# Antibody substitutions against an AsnC family transcriptional regulator

The surface that this antibody Fv covered on its target, a bacterial AsnC family transcriptional regulator, took in one side of a helix, parts of several strands and the adjoining loops. The binding effects and structures described here were inferred by computation, and none was observed.

Target sequence: MITAIVLISCDVDRIPEVAQEIADLEGVTEVYSVTGGADLIAMIRVRQHEALADVIADRLSKVEGVVGTETHIAFRTYSRHDLEAAFSLGLEGGD

Starting antibody: VH: QVQLQQSGPRLVRPSQTLSLTCAISGDSSWNRRVLYSWIRQSPSRGLEWLGRTFYYRSWRNEYAVSVKSRITVNPDTSRNQFTLQLNSVTPEDTALYYCARAQRPDFDSLSYYWGQGTLVTVSS VL: QSALTQPASVSGSPGQSITISCTGTSSDVRSFASATWYQQHPDKAPKVLLYYVSNRPSGVSSRFSGSKSGNTASLTISGLQAEDQADYHCSSHARSSGVVFGGGTKLTVL

Modelled complex:
């Protein structure tokens, strides 16, 4: 699983409709309307790096109202849920 | 506290260019997340969005299909204003013209500001 | 032939609630997630009452509320007052045409 975080700048009068269109894209798990330098943050999870380029470059960036994007590909994820799920399965963890 | 003040001619001859100016006063930011728009209103067509400009890495424009071949919206950051040019006008361009500005001043809301309106008559 | 259809007129008595509809009539009208409502008194510029369907700008009374369902956005005015007598417009984005307005609704307060 590859995770990417995409910061999105939008037309300010289209934010809700842009957010909904991005949220409907395959591979996009969550879309947040945020404060700060971006308008939206999209969370993307895909199995292969090639699929990441398809979602971002071919689909998300082409949504009408998207003005620009900045993509951060996650190297690793830190999550309490992932650690708890591993322990529930009885997996040997370094706890 | 942002205010928009319009200026420009009120009579334009057919085939000429209509030019209007929208001056901005008060807190005005020309970076990111501000839309600078022109809208007109007539009894026969009601409210009609003409187009807008905004900045992201460069100035960008979006224009209504009905006027796209004749319209230009230009920012003038040095004078804190933006302009409308509409070429080759006909009597059908007679309308009350408004400028408008939409922005997110605090990143938690959207604010709208409209100019006072300029009635432009296109006739011989 | 507006891409958005509003009733030409509505009326109500002081204290009542009224609702004005705005319905997309073209297949290229986007969802009403960015629907905007405007109040316009005679000889004055339009004033934004609601943006993003239901959000009120600072200074707009909570008597004005908005909603959407499918291709229809609605403006509701509760506790109708004489000063609410005005024209009301809606707008939305179209896929290929930028912003489109409805034909407007004249509200008469009886």

Numbering ran sequentially along each chain. Each step compared a variant with the working design, the best ranked up to that point.

## Step 1: light-chain R to G at position 30

The variant with G at light-chain position 30 had lower predicted affinity than the starting design. This CDR-L1 substitution removed a long, positive side chain and freed the backbone. Neither antibody could be placed reliably on the target, so no contact explained the loss. R30 stayed.

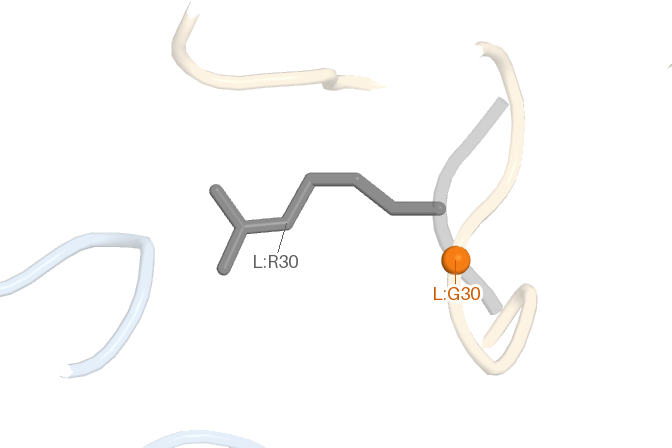
Light-chain R to G at position 30, with the old side chain gray and the new one orange; target residues, blue in close-ups, were too distant to draw. In every panel, a dashed line is a polar contact in that particular model; a bond that most other predictions lack is treated as absent in the text.

## Step 2: light-chain R to N at position 30

Compared with the working design, the binder carrying light-chain N30 showed a computed loss of affinity. Asparagine is polar but shorter than arginine and uncharged. Both binding geometries were again uncertain, leaving the cause open, and R30 was retained.

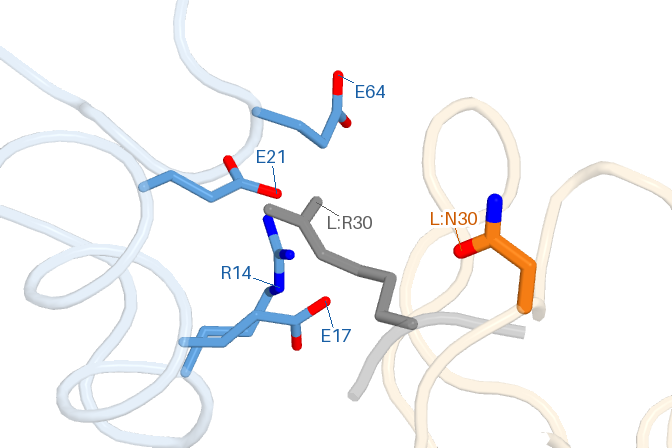
Light-chain R to N at position 30, near target R14, E17, E21 and E64.

## Step 3: heavy-chain F to P at position 107

Carrying heavy-chain P107, the binder was expected to attach more firmly. The previously uncertain complex took on a defined arrangement, with this CDR-H3 proline against target S33, V34 and T35. Proline restricts the backbone and may have favored a suitable loop shape, though the contacts alone did not establish that. P107 entered the working design.

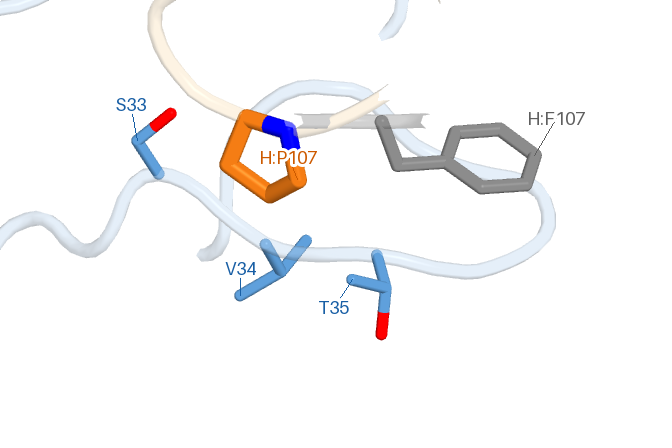
Heavy-chain F to P at position 107, overlaid beside target S33, V34 and T35.

## Step 4: light-chain H to L at position 93

In the light-chain L93 variant, modelled recognition of the target was far poorer. The CDR-L3 histidine had hydrogen-bonded to target D13 and rested against D13 and R14; with leucine, no dependable placement emerged. A nonpolar side chain probably suited these charged neighbors badly. H93 stayed.

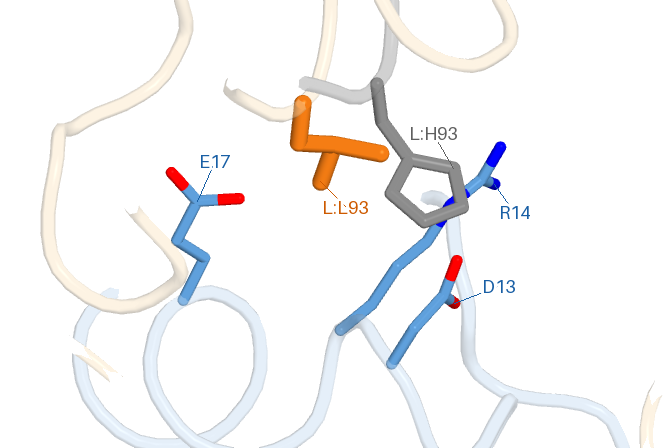
Light-chain H to L at position 93, with target D13, R14 and E17.

## Step 5: heavy-chain A to I at position 102, light-chain S to G at position 34

Predicted affinity was higher with heavy-chain I102 and light-chain G34. Position 102, in CDR-H3, made no lasting target contact before or after. In CDR-L1, S34 had hydrogen-bonded to target E17, and G34 did so through its backbone. Elsewhere, heavy-chain R33 gained a hydrogen bond to the target G37 backbone, while heavy-chain R32 lost its contacts with target A38. Neither substitution could be credited alone, and both were carried forward.

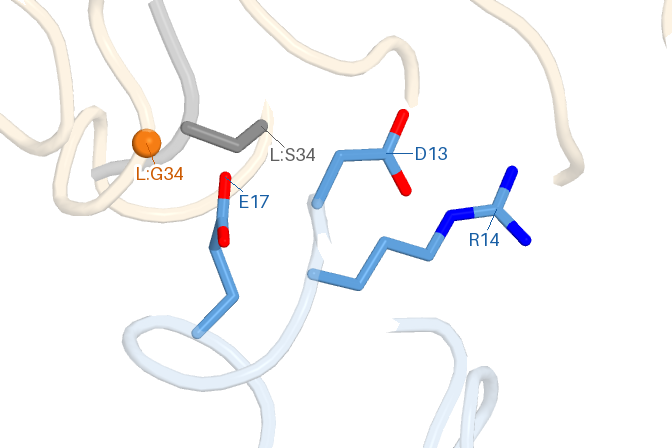
Light-chain S to G at position 34, near target D13, R14 and E17.

## Step 6: heavy-chain R to W at position 52, light-chain R to I at position 30

The binder carrying heavy-chain W52 and light-chain I30 showed a large computed loss of affinity. R52, in CDR-H2, had formed salt bridges with target D11 and D13. R30 had paired with target E21 and hydrogen-bonded to the E64 backbone. The variant had no reliable binding geometry, plausibly because hydrophobic side chains could not replace those charge pairs. Both substitutions were dropped.

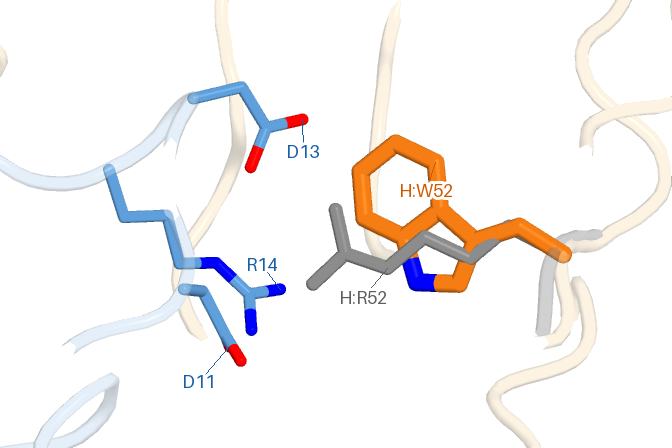
Heavy-chain R to W at position 52, overlaid beside target D11, D13 and R14.

## Step 7: light-chain S to G at position 96

With light-chain G96, the binder was predicted to attach about as firmly as before. The CDR-L3 serine had only grazed target E64, whereas glycine hydrogen-bonded to it through its backbone. Losses elsewhere perhaps offset this: the bond from heavy-chain R33 to target G37, and the salt bridge from heavy-chain R52 to target D13. S96 remained.

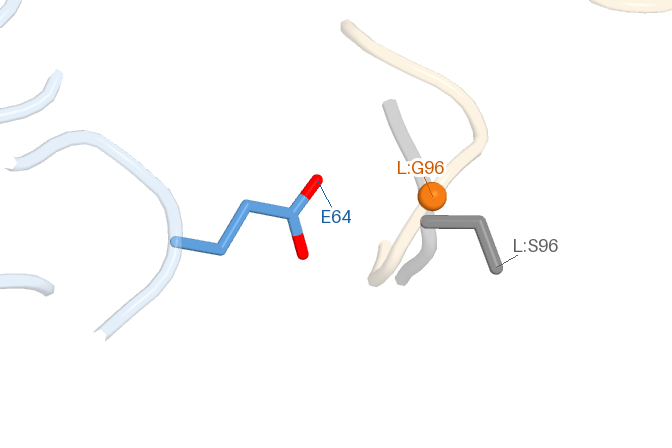
Light-chain S to G at position 96, beside target E64.

## Step 8: heavy-chain R to L at position 52

Modelled recognition was much poorer in the heavy-chain L52 variant. Leucine could not reproduce the salt bridges to target D11 and D13, and the complex became uncertain. This single substitution suggested that pairing with the aspartates outweighed any repulsion between R52 and nearby target R14. R52 was kept.

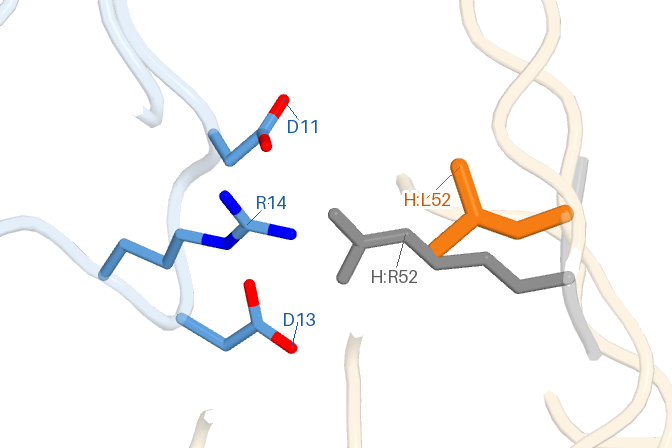
Heavy-chain R to L at position 52, with target D11, D13 and R14.

## Step 9: heavy-chain P to Y at position 107

The heavy-chain Y107 variant's predicted affinity was about that of the working design. Proline had lain against target V34 and T35, while tyrosine found no consistent partner, and heavy-chain R33 lost its bond to target G37. Proline's packing and rigidity therefore seemed dispensable here, leaving its earlier advantage over phenylalanine unexplained. P107 stayed.

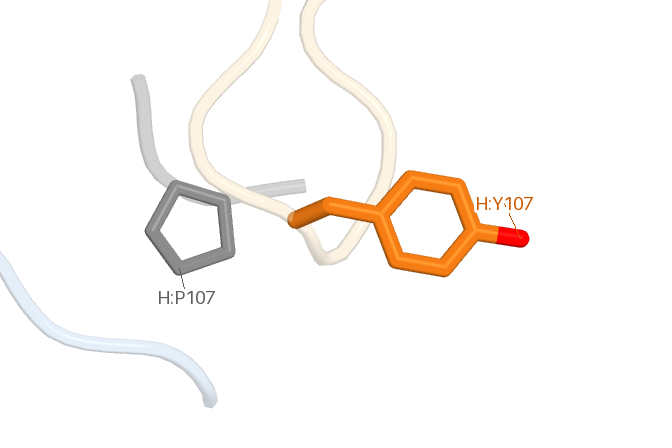
Heavy-chain P to Y at position 107, overlaid, with no target residue near enough to draw.

## Step 10: light-chain Y to L at position 52

Against the working design, the binder carrying light-chain L52 showed a steep fall in computed affinity. Both CDR-L2 residues touched target P16, but only tyrosine hydrogen-bonded to the target V12 backbone. Heavy-chain R33 and R104 also lost bonds to the target backbone at G37 and V34, although heavy-chain R60 gained one at V67. Hydrophobic contact alone was apparently insufficient, and Y52 remained.

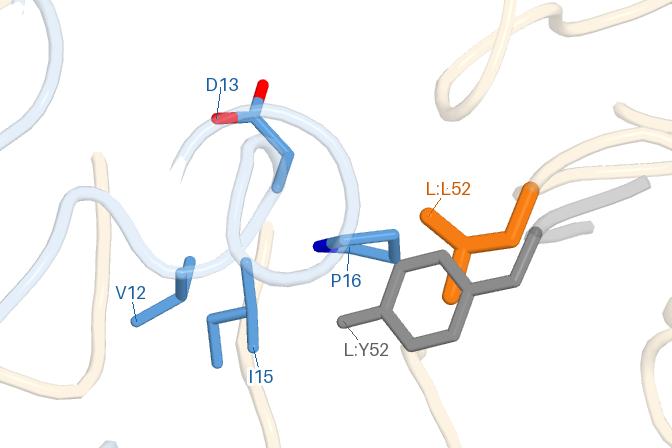
Light-chain Y to L at position 52, near target V12, D13, I15 and P16.

## Step 11: heavy-chain L to F at position 110

Carrying heavy-chain F110, the binder was expected to attach far less firmly. The CDR-H3 leucine had fitted against target V12 and D13, but the variant could not be positioned with confidence. The larger, rigid ring may have crowded this loop. L110 was retained.

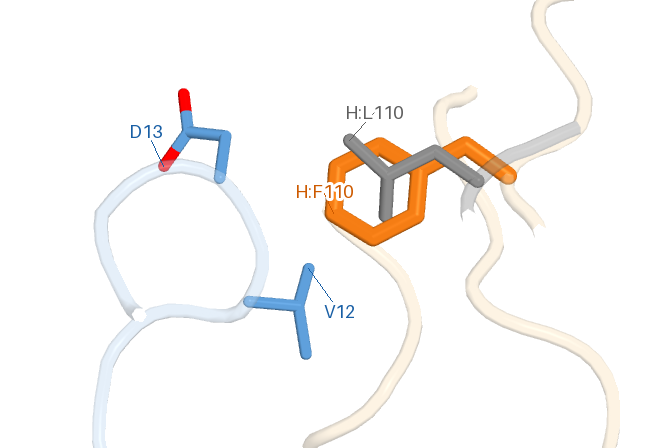
Heavy-chain L to F at position 110, beside target V12 and D13.

## Step 12: heavy-chain Y to F at position 56 and D to N at position 108

With heavy-chain F56 and N108, predicted recognition was poorer. In CDR-H2, phenylalanine preserved tyrosine's contacts with target S9, V67 and G68. In CDR-H3, D108 had brushed target S33, and asparagine made no persistent contact. The heavy-chain bonds to the target backbone shifted as in step 10. The missing hydroxyl or charge might have acted indirectly, but their effects were inseparable. Neither substitution was kept.

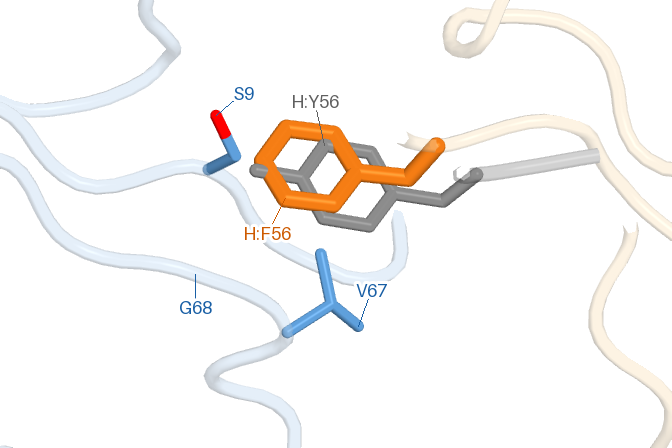
Heavy-chain Y to F at position 56, with target S9, V67 and G68.

## Step 13: heavy-chain Y to M at position 56 and R to G at position 104

Computed affinity was far lower with heavy-chain M56 and G104. R104, in CDR-H3, had lain against target V12 and I15, hydrogen-bonded to the V34 backbone and formed a salt bridge with D39. Glycine removed that side chain, while methionine replaced the ring covering target S9, V67 and G68. No trustworthy arrangement remained. Either substitution could have contributed, and both were discarded.

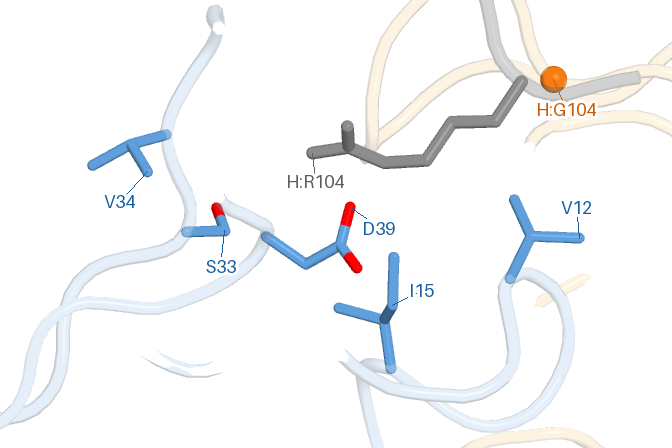
Heavy-chain R to G at position 104, near target V12, I15, V34 and D39.

## Step 14: heavy-chain R to L at position 33, light-chain H to N at position 93

The binder carrying heavy-chain L33 and light-chain N93 showed a predicted loss of affinity. In CDR-H1, R33 had bonded to the target backbone at G36, G37 and A38 and paired with D39; leucine merely skimmed V12 and D39. Like histidine, N93 hydrogen-bonded to target E17 and D13, the latter now at its backbone. Heavy-chain R60 gained a bond to target V67. The contacts pointed toward the lost arginine without isolating it, and neither substitution advanced.

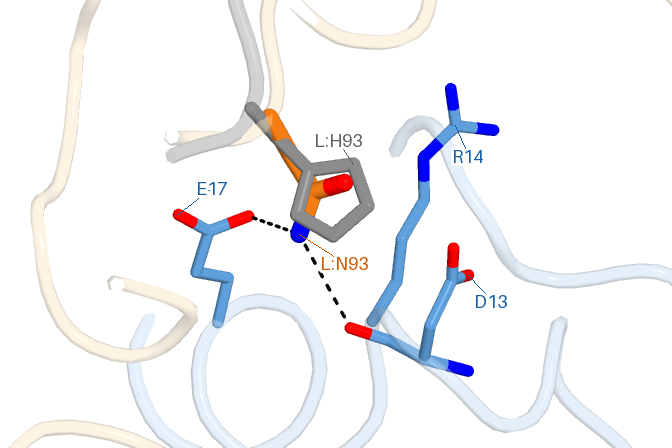
Light-chain H to N at position 93, with target D13, R14 and E17.

## Step 15: heavy-chain R to F at position 104

With heavy-chain F104, attachment was expected to be much weaker, and the binder's placement became uncertain. Phenylalanine offered nonpolar surface for target V12 and I15, but neither a charge for D39 nor a side-chain donor for the V34 backbone. The site probably required arginine's combination of reach and polarity. R104 stayed.

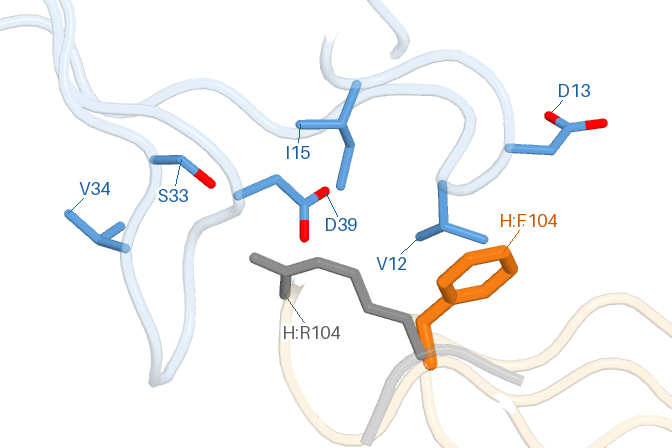
Heavy-chain R to F at position 104, near target V12, I15, V34 and D39.

## Step 16: light-chain F to M at position 32 and A to L at position 33

In the variant with light-chain M32 and L33, modelled recognition improved. Within CDR-L1, position 32 had no stable target contact in either form. A33 had touched target P16 and E17, and leucine extended that contact to Q20. Fuller coverage of the helix was a plausible cause, although M32 may also have contributed. Both joined the working design.

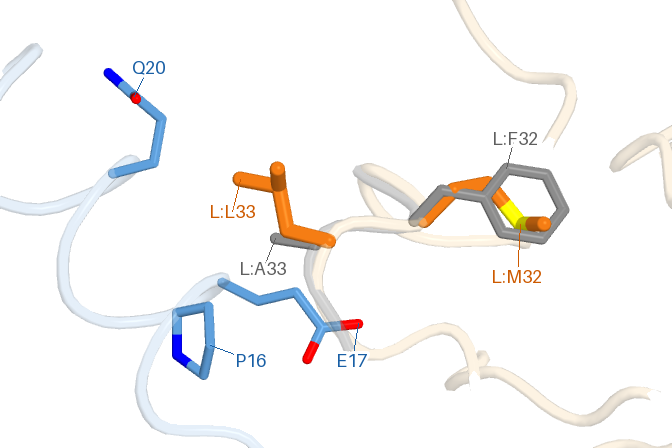
Light-chain F to M at position 32 and A to L at position 33, beside target P16, E17 and Q20.

## Step 17: light-chain S to H at position 92

The light-chain H92 variant had higher predicted affinity. Neither residue at this CDR-L3 position steadily touched the target, so the effect was probably indirect. Light-chain R30 gained packing against target Q20 and E21 and a salt bridge with D24, while leaving the like-charged R14 and the E64 backbone. Heavy-chain E62 lost its salt bridge to target R14. H92 was carried forward.

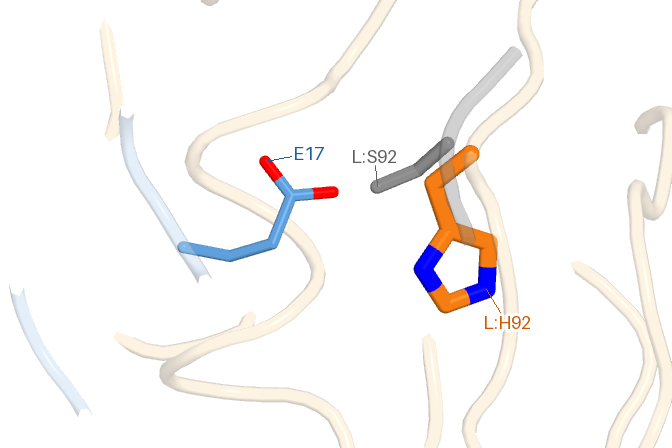
Light-chain S to H at position 92, near target E17.

## Step 18: heavy-chain L to N at position 110, light-chain L to E at position 33

Compared with the working design, the binder carrying heavy-chain N110 and light-chain E33 showed a large computed loss of affinity. Asparagine gave up leucine's contacts with target V12 and D13. Glutamate still touched target P16 and Q20 but left E17, perhaps through charge repulsion. Heavy-chain R104 and light-chain H93 lost hydrogen bonds to the target D11–R14 loop, though light-chain R95 gained a salt bridge with target E64. Either substitution could have been responsible, and both were rejected.

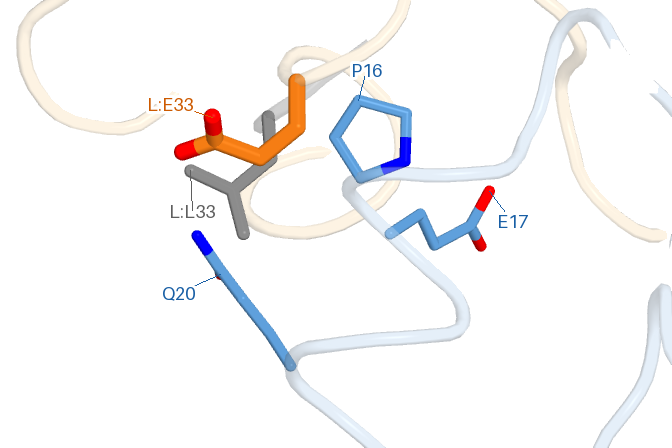
Light-chain L to E at position 33, with target P16, E17 and Q20.

## The best design and what the target wanted

The design from step 17 ranked best, with predicted binding far better than at the start. It carried heavy-chain I102 and P107 and light-chain M32, L33, G34 and H92.

Its sequence: VH: QVQLQQSGPRLVRPSQTLSLTCAISGDSSWNRRVLYSWIRQSPSRGLEWLGRTFYYRSWRNEYAVSVKSRITVNPDTSRNQFTLQLNSVTPEDTALYYCARIQRPDPDSLSYYWGQGTLVTVSS VL: QSALTQPASVSGSPGQSITISCTGTSSDVRSMLGATWYQQHPDKAPKVLLYYVSNRPSGVSSRFSGSKSGNTASLTISGLQAEDQADYHCSHHARSSGVVFGGGTKLTVL

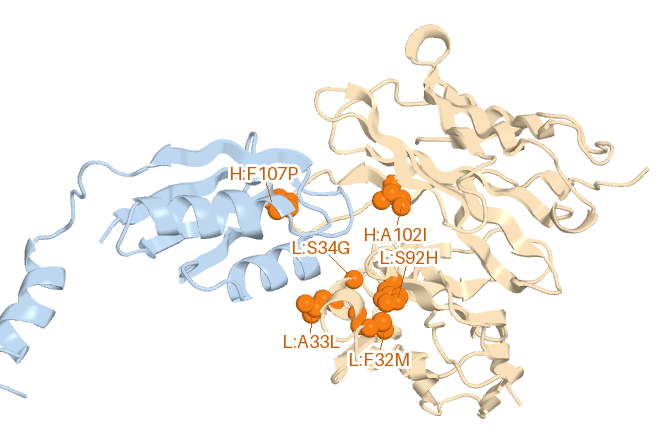
The whole complex, with the target pale blue, the binder pale orange and side chains that differed from the start as orange spheres.

The predictions favored arginines facing the target's acidic residues: heavy-chain R52 at D11 and D13, heavy-chain R33 and R104 at D39 and nearby backbone, and light-chain R30 at E21 and D24. They also favored hydrogen-bonding rings, light-chain Y52 and H93, beside the target's V12–R14 stretch.

For packing, the preferred design placed heavy-chain L110 against target V12 and D13, light-chain L33 on the helix, and heavy-chain Y56 over target S9, V67 and G68. Heavy-chain position 107 accepted proline or tyrosine, and light-chain position 92 favored histidine despite lacking steady contact.

The predictions argued against replacing those arginines or hydrogen-bonding rings with hydrophobic residues, and against a bulky ring at heavy-chain position 110. Less certainly, because they were tested together, they disfavored a polar residue there and an acidic one facing target E17.